# Designing a two-helix minibinder against a Methanothrix response regulator

This site poses a problem of mixed chemistry: greasy methionine, leucine, valine, proline and tryptophan side chains lie among lysines and an aspartate. A binder has to cover the nonpolar surface while accommodating the charges.

The target is a response regulator from Methanothrix sp., possibly a single domain of it: MIQERDEPLAILLAEDDPVWQKMALLMLKKLGHRAECVANGLEALQALEKMNYDMVVMDIQMPIMDGIKATKAIRKRWPTVPKIVVVTACSWYRESSFEAGANEFLIKPIGMEDLRAAIVRIAIE

The starting design is a 64-residue minibinder: NEEDEEEEDKEIVRMFIKILKERLKKYKKEYEKYKGSSPADALYYKRLAEMEERMIEVAYEYLQ

Modelled complex:
């Protein structure tokens, strides 16, 4: 039942805090994945137009375009791939995140095990 | 090599811990500034401080 890290994933991280960006990139690298970051939902959409990602880690509270709006916009163009993991400090976003088309919902702060487990769950589906 | 790269990554995280601790200090200062005058602003900075404290914990766990 060990299926994680069989293949490196291409992961897009949408996060506006530079320290959180770098921490998450380092954690994903240690887990064996390739990750790139953008600072808002609009940049996330632009990145998805340019290349394919297996997974998006989407912060909700971002400037310019928040993660719920971004998730909805992504699903209008890409109904099933990439998989979208929403992250937030606020538990009340859970239902709206899934309604917008997210595949997973995590409460910040997320550590390496949270990321590893989410990746395993996404890879199974 | 891989060991050297891993140590470089850990040094980056140690630097981030310093940054996070400075941000925590600032958020706590803002909390004290508003605690007696603006409950909404005080709550906002209290939540920011609590999130920063938990992020520092995540950073220390990375170093383990």

Nothing here was measured; structures and outcomes alike are computer predictions.

The site combines helical target residues (Val19, Trp20, Lys22, Met23, Leu26, Met27, Lys29, Lys30, Met112) with loop residues (Asp17, Ala89, Lys108 to Gly111). Each candidate is made from, and compared with, the best design so far. Substituted residues always belong to the binder, and the partners they touch belong to the target.

## Glu9, Gly51 and Ile55

The first candidate has glutamate in place of Asp9, glycine in place of Met51 and isoleucine in place of Met55. Asp9, in binder helix 1, touches target Leu26 and pairs with Lys29. In helix 2, Met51 lies against Ala89, Lys108 and Pro109, and Met55 against Trp20.

It ranks far lower, with no reliable bound arrangement. Shortening both methionines probably strips nonpolar surface from helix 2.

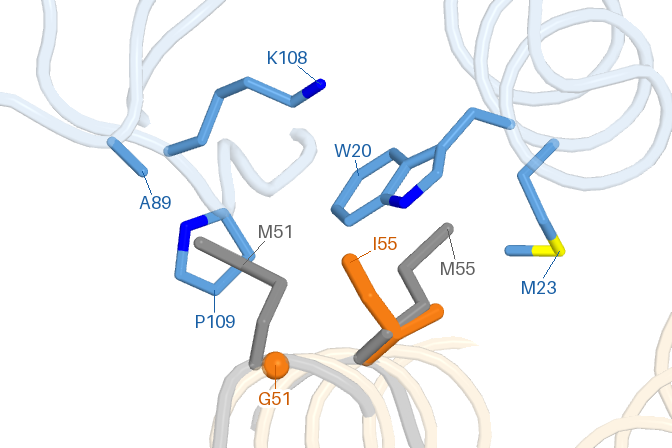
Ile55 and Gly51, overlaid on the earlier pose near target Trp20 and Pro109, with old side chains gray, new ones orange and target residues blue. Each close-up shows one of several predicted models, with close polar atoms joined by dashes; only those that persist from model to model count as bonds in the text.

## Asn9, Gln55 and Gln62

Asparagine goes in place of Asp9, and glutamine in place of both Met55 and Tyr62. Asp9 pairs with target Lys29, Met55 meets Trp20, and Tyr62, late in helix 2, covers Leu26, Met27 and Lys30.

Predicted affinity is much lower, and the placement becomes uncertain. Neutral asparagine cannot form a salt bridge, and polar amides likely suit the greasy partners poorly.

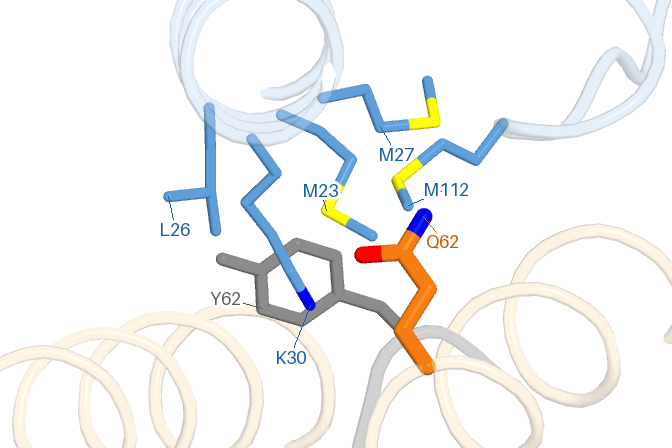
Glutamine in place of Tyr62, with target Leu26, Met27 and Lys30.

## Ser6, Arg19 and Trp62

This candidate has serine in place of Glu6, arginine in place of Ile19 and tryptophan in place of Tyr62. The first two only graze target Lys30 and Val19, respectively; the tyrosine rests on Leu26, Met27 and Lys30.

It is a far poorer predicted binder and finds no convincing pose. The larger ring may not fit, or the new charge may be unwelcome beside target Val19.

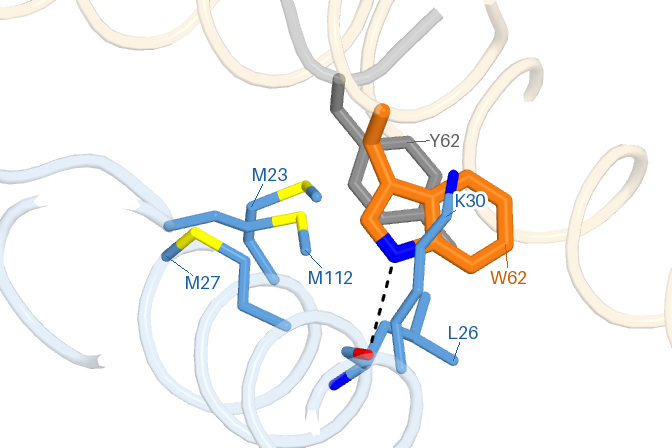
Tryptophan in place of Tyr62, beside target Met23, Leu26 and Met27.

## Glu9, Gln23 and Ala62

Here glutamate is in place of Asp9, glutamine in place of Arg23 and alanine in place of Tyr62. Asp9 and Arg23, both in helix 1, form salt bridges with target Lys29 and Asp17, while Tyr62 covers Leu26 and Met27.

The candidate ranks much lower and cannot be placed with confidence. Losing a charge pair and an aromatic ring together is a plausible cause.

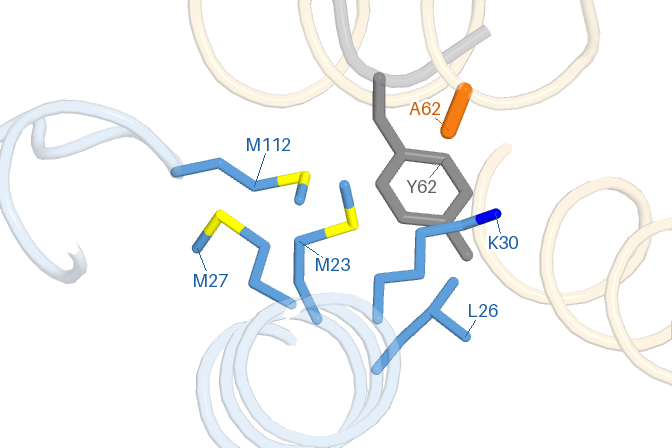
Alanine in place of Tyr62, near target Leu26, Met27 and Lys30.

## Arg20, His51 and Asn54

The substitutions are arginine in place of Leu20, which touches target Val19, histidine in place of Met51 and asparagine in place of Arg54. The latter two old residues both lean on target Pro109.

Predicted affinity falls sharply, and no dependable pose emerges. The short, polar replacements probably cover the proline less well, and arginine is an awkward partner for valine.

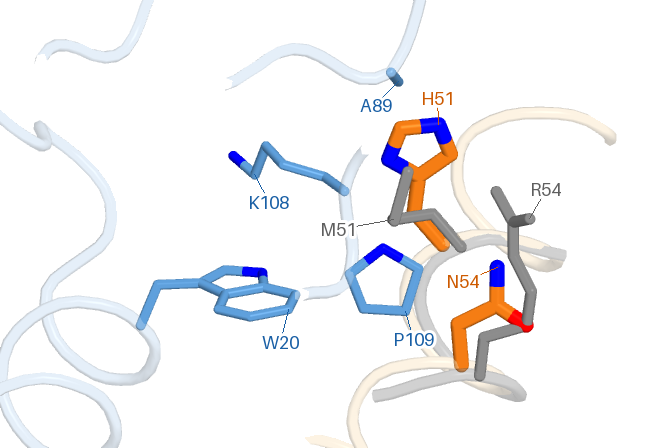
His51 and Asn54, overlaid on the earlier pose near target Lys108 and Pro109.

## Phe5, Gly51 and Ile58

Phenylalanine comes in place of Glu5, glycine in place of Met51 and isoleucine in place of Val58. Glu5 pairs with target Lys29, Met51 spans Ala89, Lys108 and Pro109, and Val58 touches Met27 and Pro109.

This candidate ranks lower. Ile58 adds target Trp20, Ile110 and Gly111 to the valine's partners, but Phe5 has no lasting contact and Gly51 only brushes Pro109. Those losses seem to outweigh the extra packing.

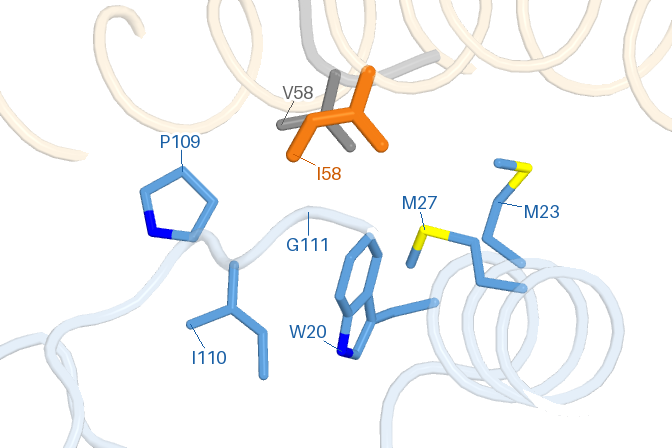
Isoleucine in place of Val58, among target Trp20, Met27 and Pro109 to Gly111.

## Trp13, Glu58 and Leu62

Next come tryptophan in place of Val13, glutamate in place of Val58 and leucine in place of Tyr62. The valines touch target Met23 (from position 13) and Met27 and Pro109 (from 58); Tyr62 shares Met27.

The result is a much poorer predicted binder, without a trustworthy pose. Burying a carboxylate among nonpolar residues is costly, and tryptophan may crowd target Met23.

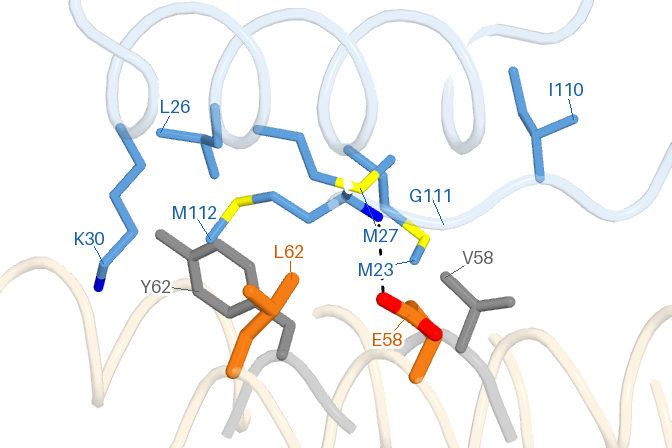
Leu62 and Glu58, with target Leu26, Met27 and Ile110.

## Val16, Pro20 and Ile58

This candidate carries valine in place of Phe16, proline in place of Leu20 and isoleucine in place of Val58. Phe16 covers target Val19, Lys22 and Met23, Leu20 touches Val19, and Val58 meets Met27 and Pro109.

It ranks higher and becomes the best design so far, keeping all three substitutions. Ile58 again extends to target Trp20, Ile110 and Gly111. Val16 retains only Lys22, Pro20 stays on Val19, and binder Ile19 and Met55 now pack there too. Better filling at 58 may help, as may smaller side chains that let the binder settle differently; the effects cannot be separated.

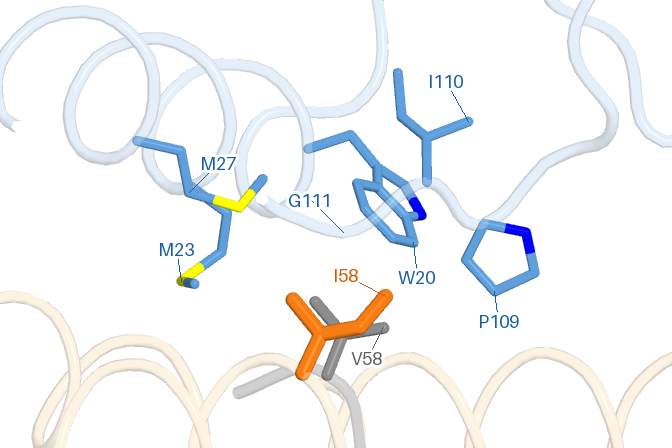
Isoleucine in place of Val58, with target Trp20, Met27, Pro109 and Ile110.

## Leu16, Gly20 and Ile39

Leucine goes in place of Val16, glycine in place of Pro20 and isoleucine in place of Pro39. Val16 touches target Lys22, Pro20 touches Val19, and Pro39, in helix 2, has no regular partner.

Predicted affinity is higher, so all three carry forward. Leu16 reaches target Val19, Lys22 and Met23, while Gly20 and Ile39 make no stable contact. Binder Met55 and Tyr62 gain Met23 and Arg23 gains Val19, although Ile19 and Met55 slip off Val19 and Ala59 off Met23. Leucine's reach may contribute, and so may the removal of prolines, which strain helices.

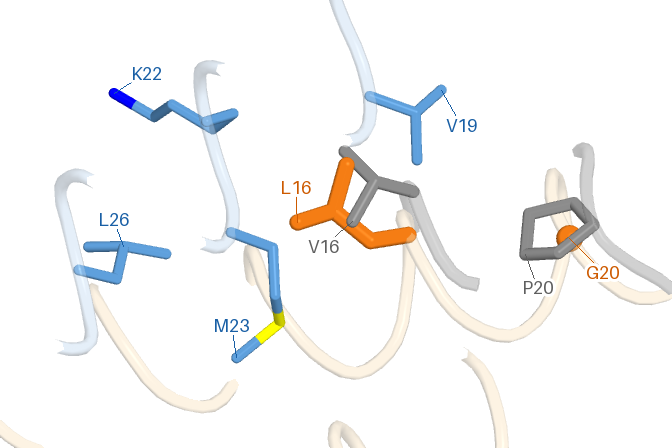
Leu16 and Gly20, facing target Val19, Lys22 and Met23.

## Ile16, Gln23 and Asn59

The changes are isoleucine in place of Leu16, glutamine in place of Arg23 and asparagine in place of Ala59. Leu16 covers target Val19, Lys22 and Met23, Arg23 holds Asp17 and Val19, and Ala59 grazes Met23.

The candidate ranks far lower. Ile16 keeps the same partners, but Gln23 loses both, Asn59 presses an amide against target Met23, and binder Ile58 leaves Met27. The broken salt bridge and poorly matched amide are likely causes.

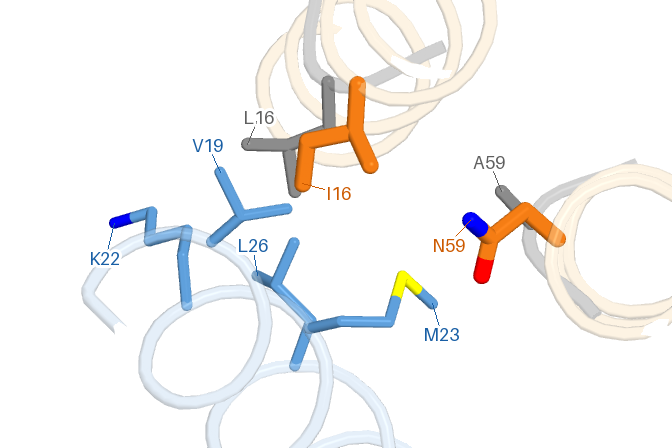
Ile16 and Asn59, near target Val19, Lys22 and Met23.

## Gln9, Ala13 and Gln23

Glutamine stands in place of both Asp9 and Arg23, with alanine in place of Val13. The charged pair bridge to target Lys29 and Asp17, and the valine rests on Met23.

Predicted affinity is far lower, with no well-defined pose. Helix 1 gives up two salt bridges and some nonpolar bulk, probably leaving too little to position it.

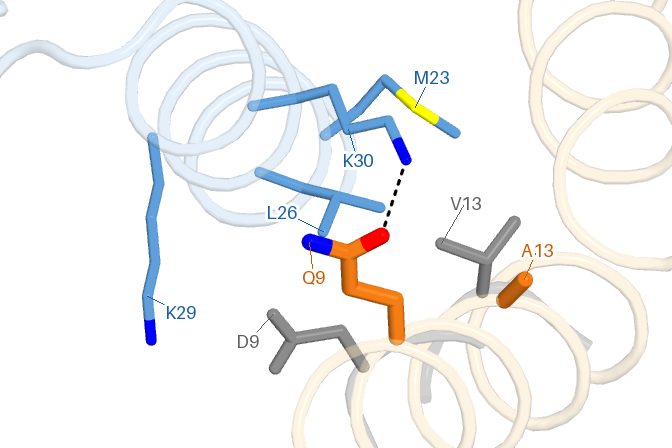
Gln9 and Ala13, with target Met23, Leu26 and Lys29.

## Met5, Glu16 and Glu23

This candidate has methionine in place of Glu5 and glutamate in place of both Leu16 and Arg23. Glu5 pairs with target Lys29, Leu16 covers Val19, Lys22 and Met23, and Arg23 pairs with Asp17.

It is a much poorer predicted binder. Met5 hardly reaches Lys29, Glu16 keeps only Val19, and Glu23 loses contact. Glutamate at 23 likely repels target Asp17, while that at 16 forms no compensating bridge to Lys22.

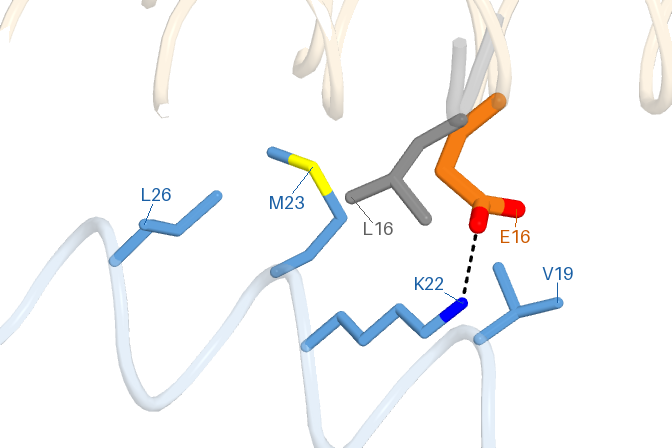
Glutamate in place of Leu16, beside target Val19, Lys22 and Met23.

## Glu12, Ile47 and Glu62

Glutamate is put in place of both Ile12 and Tyr62, and isoleucine in place of Arg47. Ile12 touches target Lys22 and Leu26, and Arg47 skims Ala89. Tyr62 covers Met23, Leu26, Met27 and Lys30, with a backbone hydrogen bond to the last.

The candidate ranks much lower. Glu62 keeps the hydrogen bond and gains a salt bridge with Lys30, but loses the ring's packing. Glu12 only brushes Lys22, and Ile47 has no lasting partner. An exposed charge pair apparently cannot repay so much uncovered nonpolar surface.

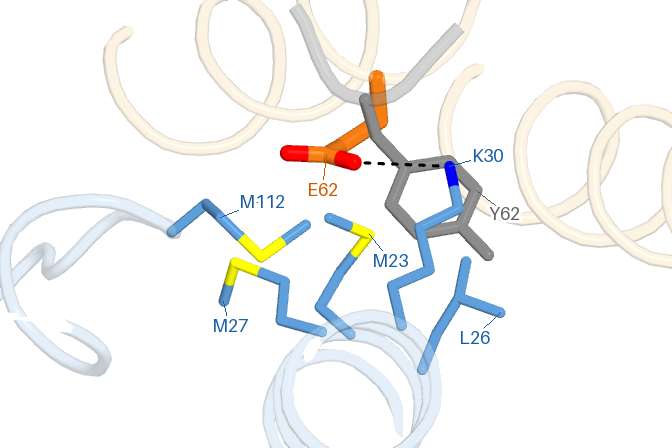
Glutamate in place of Tyr62, with target Leu26, Met27 and Lys30.

## Trp23, Phe51 and Trp59

Tryptophan comes in place of both Arg23 and Ala59, and phenylalanine in place of Met51. Arg23 pairs with target Asp17, Ala59 grazes Met23, and Met51 lies on Ala89 and Lys108.

Predicted affinity drops steeply, and the binder has no credible placement. The salt bridge is no longer possible, and three large rings may overfill the interface.

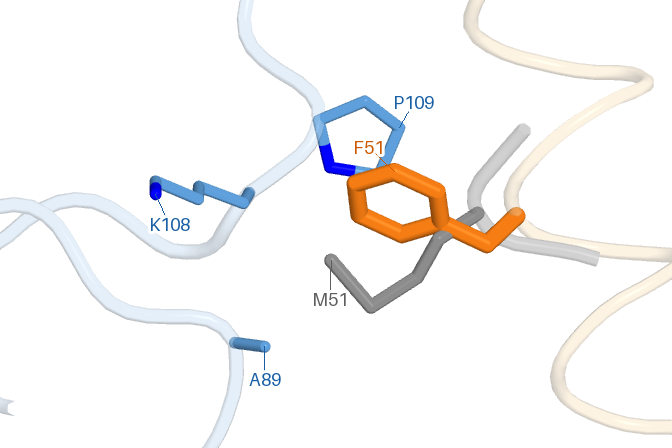
Phenylalanine in place of Met51, near target Ala89, Lys108 and Pro109.

## Phe47, Leu51 and Ala55

Helix 2 receives phenylalanine in place of Arg47, leucine in place of Met51 and alanine in place of Met55. Arg47 skims target Ala89, Met51 touches Ala89 and Lys108, and Met55 meets Trp20 and Met23.

The candidate ranks about level and is not carried forward. Phe47 and Leu51 both settle on Ala89, and Ala55 touches Pro109. New nonpolar contacts may roughly balance those given up.

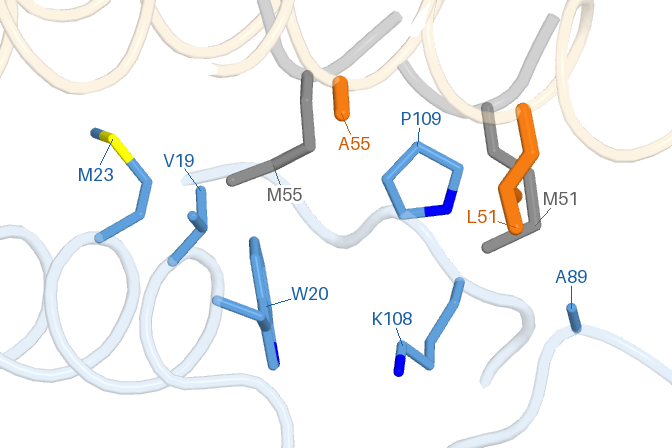
Leu51 and Ala55, with target Trp20, Ala89 and Pro109.

## Phe16, Glu47 and Lys54

Here phenylalanine is in place of Leu16, glutamate in place of Arg47 and lysine in place of Arg54. Leu16 covers target Val19, Lys22 and Met23, Arg47 skims Ala89, and Arg54 leans on Pro109.

This is a far poorer predicted binder. Lys54 retains Pro109, but Phe16 touches only Met23, Glu47 has no stable contact, and binder Met51 and Met55 lose Ala89 and Met23, respectively. The ring, which reached all three of leucine's partners in the starting design, may fit this altered interface less well.

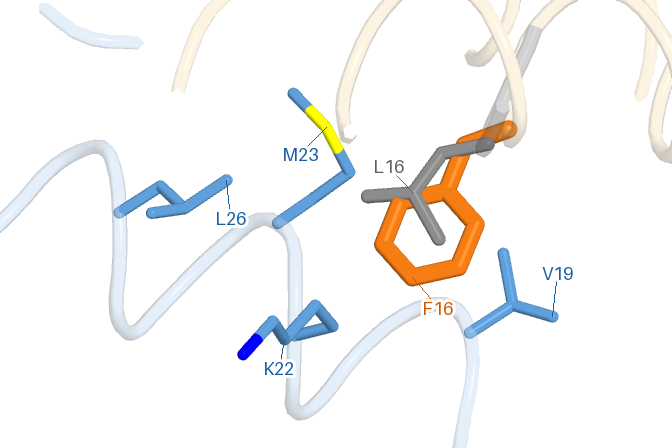
Phenylalanine in place of Leu16, facing target Val19, Lys22 and Met23.

## Asn2, Ala19 and His47

The substitutions are asparagine in place of Glu2, alanine in place of Ile19 and histidine in place of Arg47. Glu2 has no regular partner, and the others only graze target Val19 and Ala89, respectively.

Predicted affinity is lower. None of the new residues holds a contact, yet binder Leu16 loses Val19 and Met23, and Arg23 loses its bridge to Asp17. Peripheral residues may help seat helix 1, though the contacts do not show how.

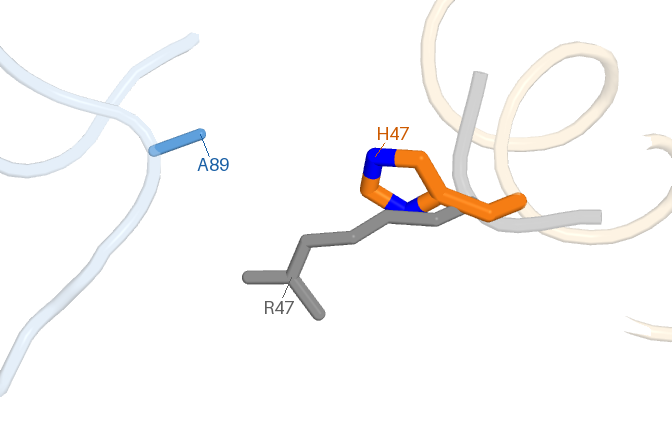
Histidine in place of Arg47, near target Ala89.

## Met19, Asn23 and Leu55

Methionine goes in place of Ile19, asparagine in place of Arg23 and leucine in place of Met55. Ile19 brushes target Val19, Arg23 holds Asp17 and Val19, and Met55 meets Trp20 and Met23.

The candidate ranks far lower. Leu55 keeps both partners and adds Val19, but Met19 and Asn23 make no lasting contact, and binder Leu16 leaves Val19. Asparagine, short and neutral, probably cannot stand in for arginine opposite Asp17.

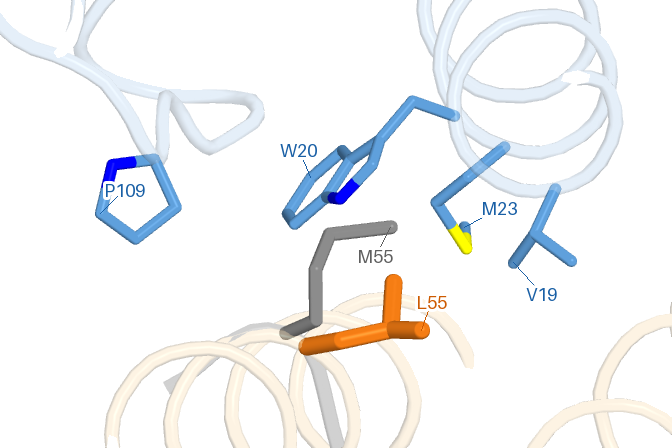
Leucine in place of Met55, with target Val19, Trp20 and Met23.

## Ile15, Phe20 and Phe55

This candidate has isoleucine in place of Met15 and phenylalanine in place of both Gly20 and Met55. Met15 and Gly20 have no regular partners, while Met55 touches target Trp20 and Met23.

It is a better predicted binder, and all three substitutions are kept. Phe20 covers target Val19 and Trp20, Phe55 meets Trp20 and Pro109, and Ile15 stays out of contact. Binder Ile19, Met51 and Ile58 gain Val19, Pro109 and Trp20, respectively, while Leu16 loses Val19 and Met51 loses Ala89. Enclosing the target's tryptophan from both helices is a likely benefit, though neither ring is tested alone.

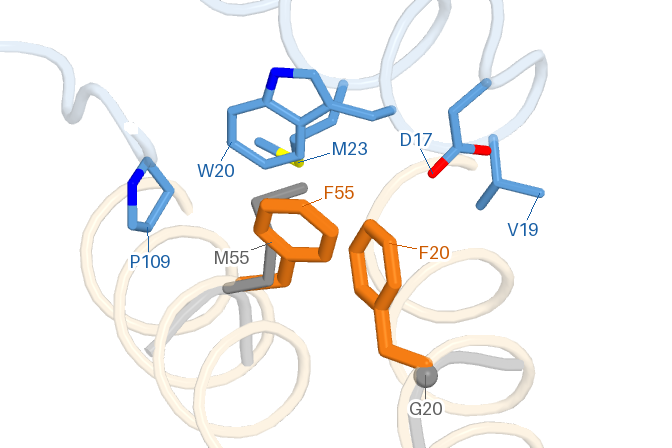
Phe55 and Phe20, around target Val19, Trp20 and Pro109.

## The final design

That last candidate is the best overall: NEEDEEEEDKEIVRILIKIFKERLKKYKKEYEKYKGSSIADALYYKRLAEMEERFIEIAYEYLQ

It ranks far higher than the start and has a confidently predicted interface. Its accumulated changes are Ile15, Leu16, Phe20, Ile39, Phe55 and Ile58.

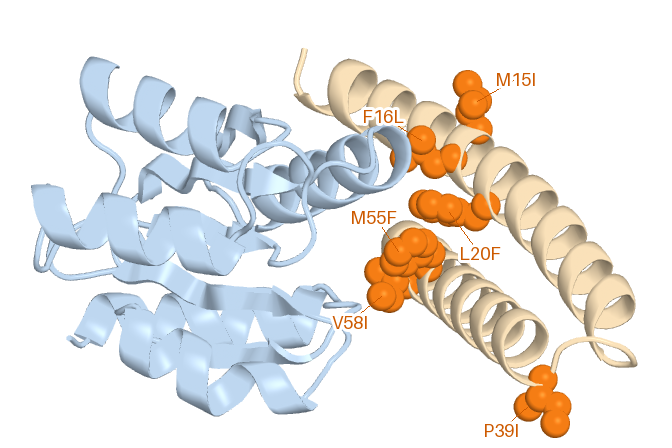
The final complex, with the target pale blue, the binder pale orange and side chains that differ from the start as orange spheres.

## What this target wants from a binder

The predictions favor a nonpolar center with complementary charges at its edges, although every candidate combines substitutions, so single-position preferences are inferences. Binder Phe20, Phe55 and Ile58 surround target Trp20, with Ile58 also reaching Met27 and Pro109. Aliphatic residues at binder positions 12, 13 and 16 cover target Lys22, Met23 and Leu26. Long, flexible Met51 and Arg54 suit the loop at target Pro109, though leucine at 51 is tolerated in one combination.

The predictions also favor keeping binder Arg23 opposite target Asp17, and Tyr62 over target Met23, Leu26, Met27 and Lys30; every candidate replacing either ranks far lower. Acidic binder residues at 5 and 9 complement target Lys29.

The changes to avoid, judging by the predictions, are charges at binder positions 12, 16, 20 and 58, glycine at 51, and tryptophan at 13 or 59. Trading broad nonpolar packing for a new salt bridge also looks unfavorable.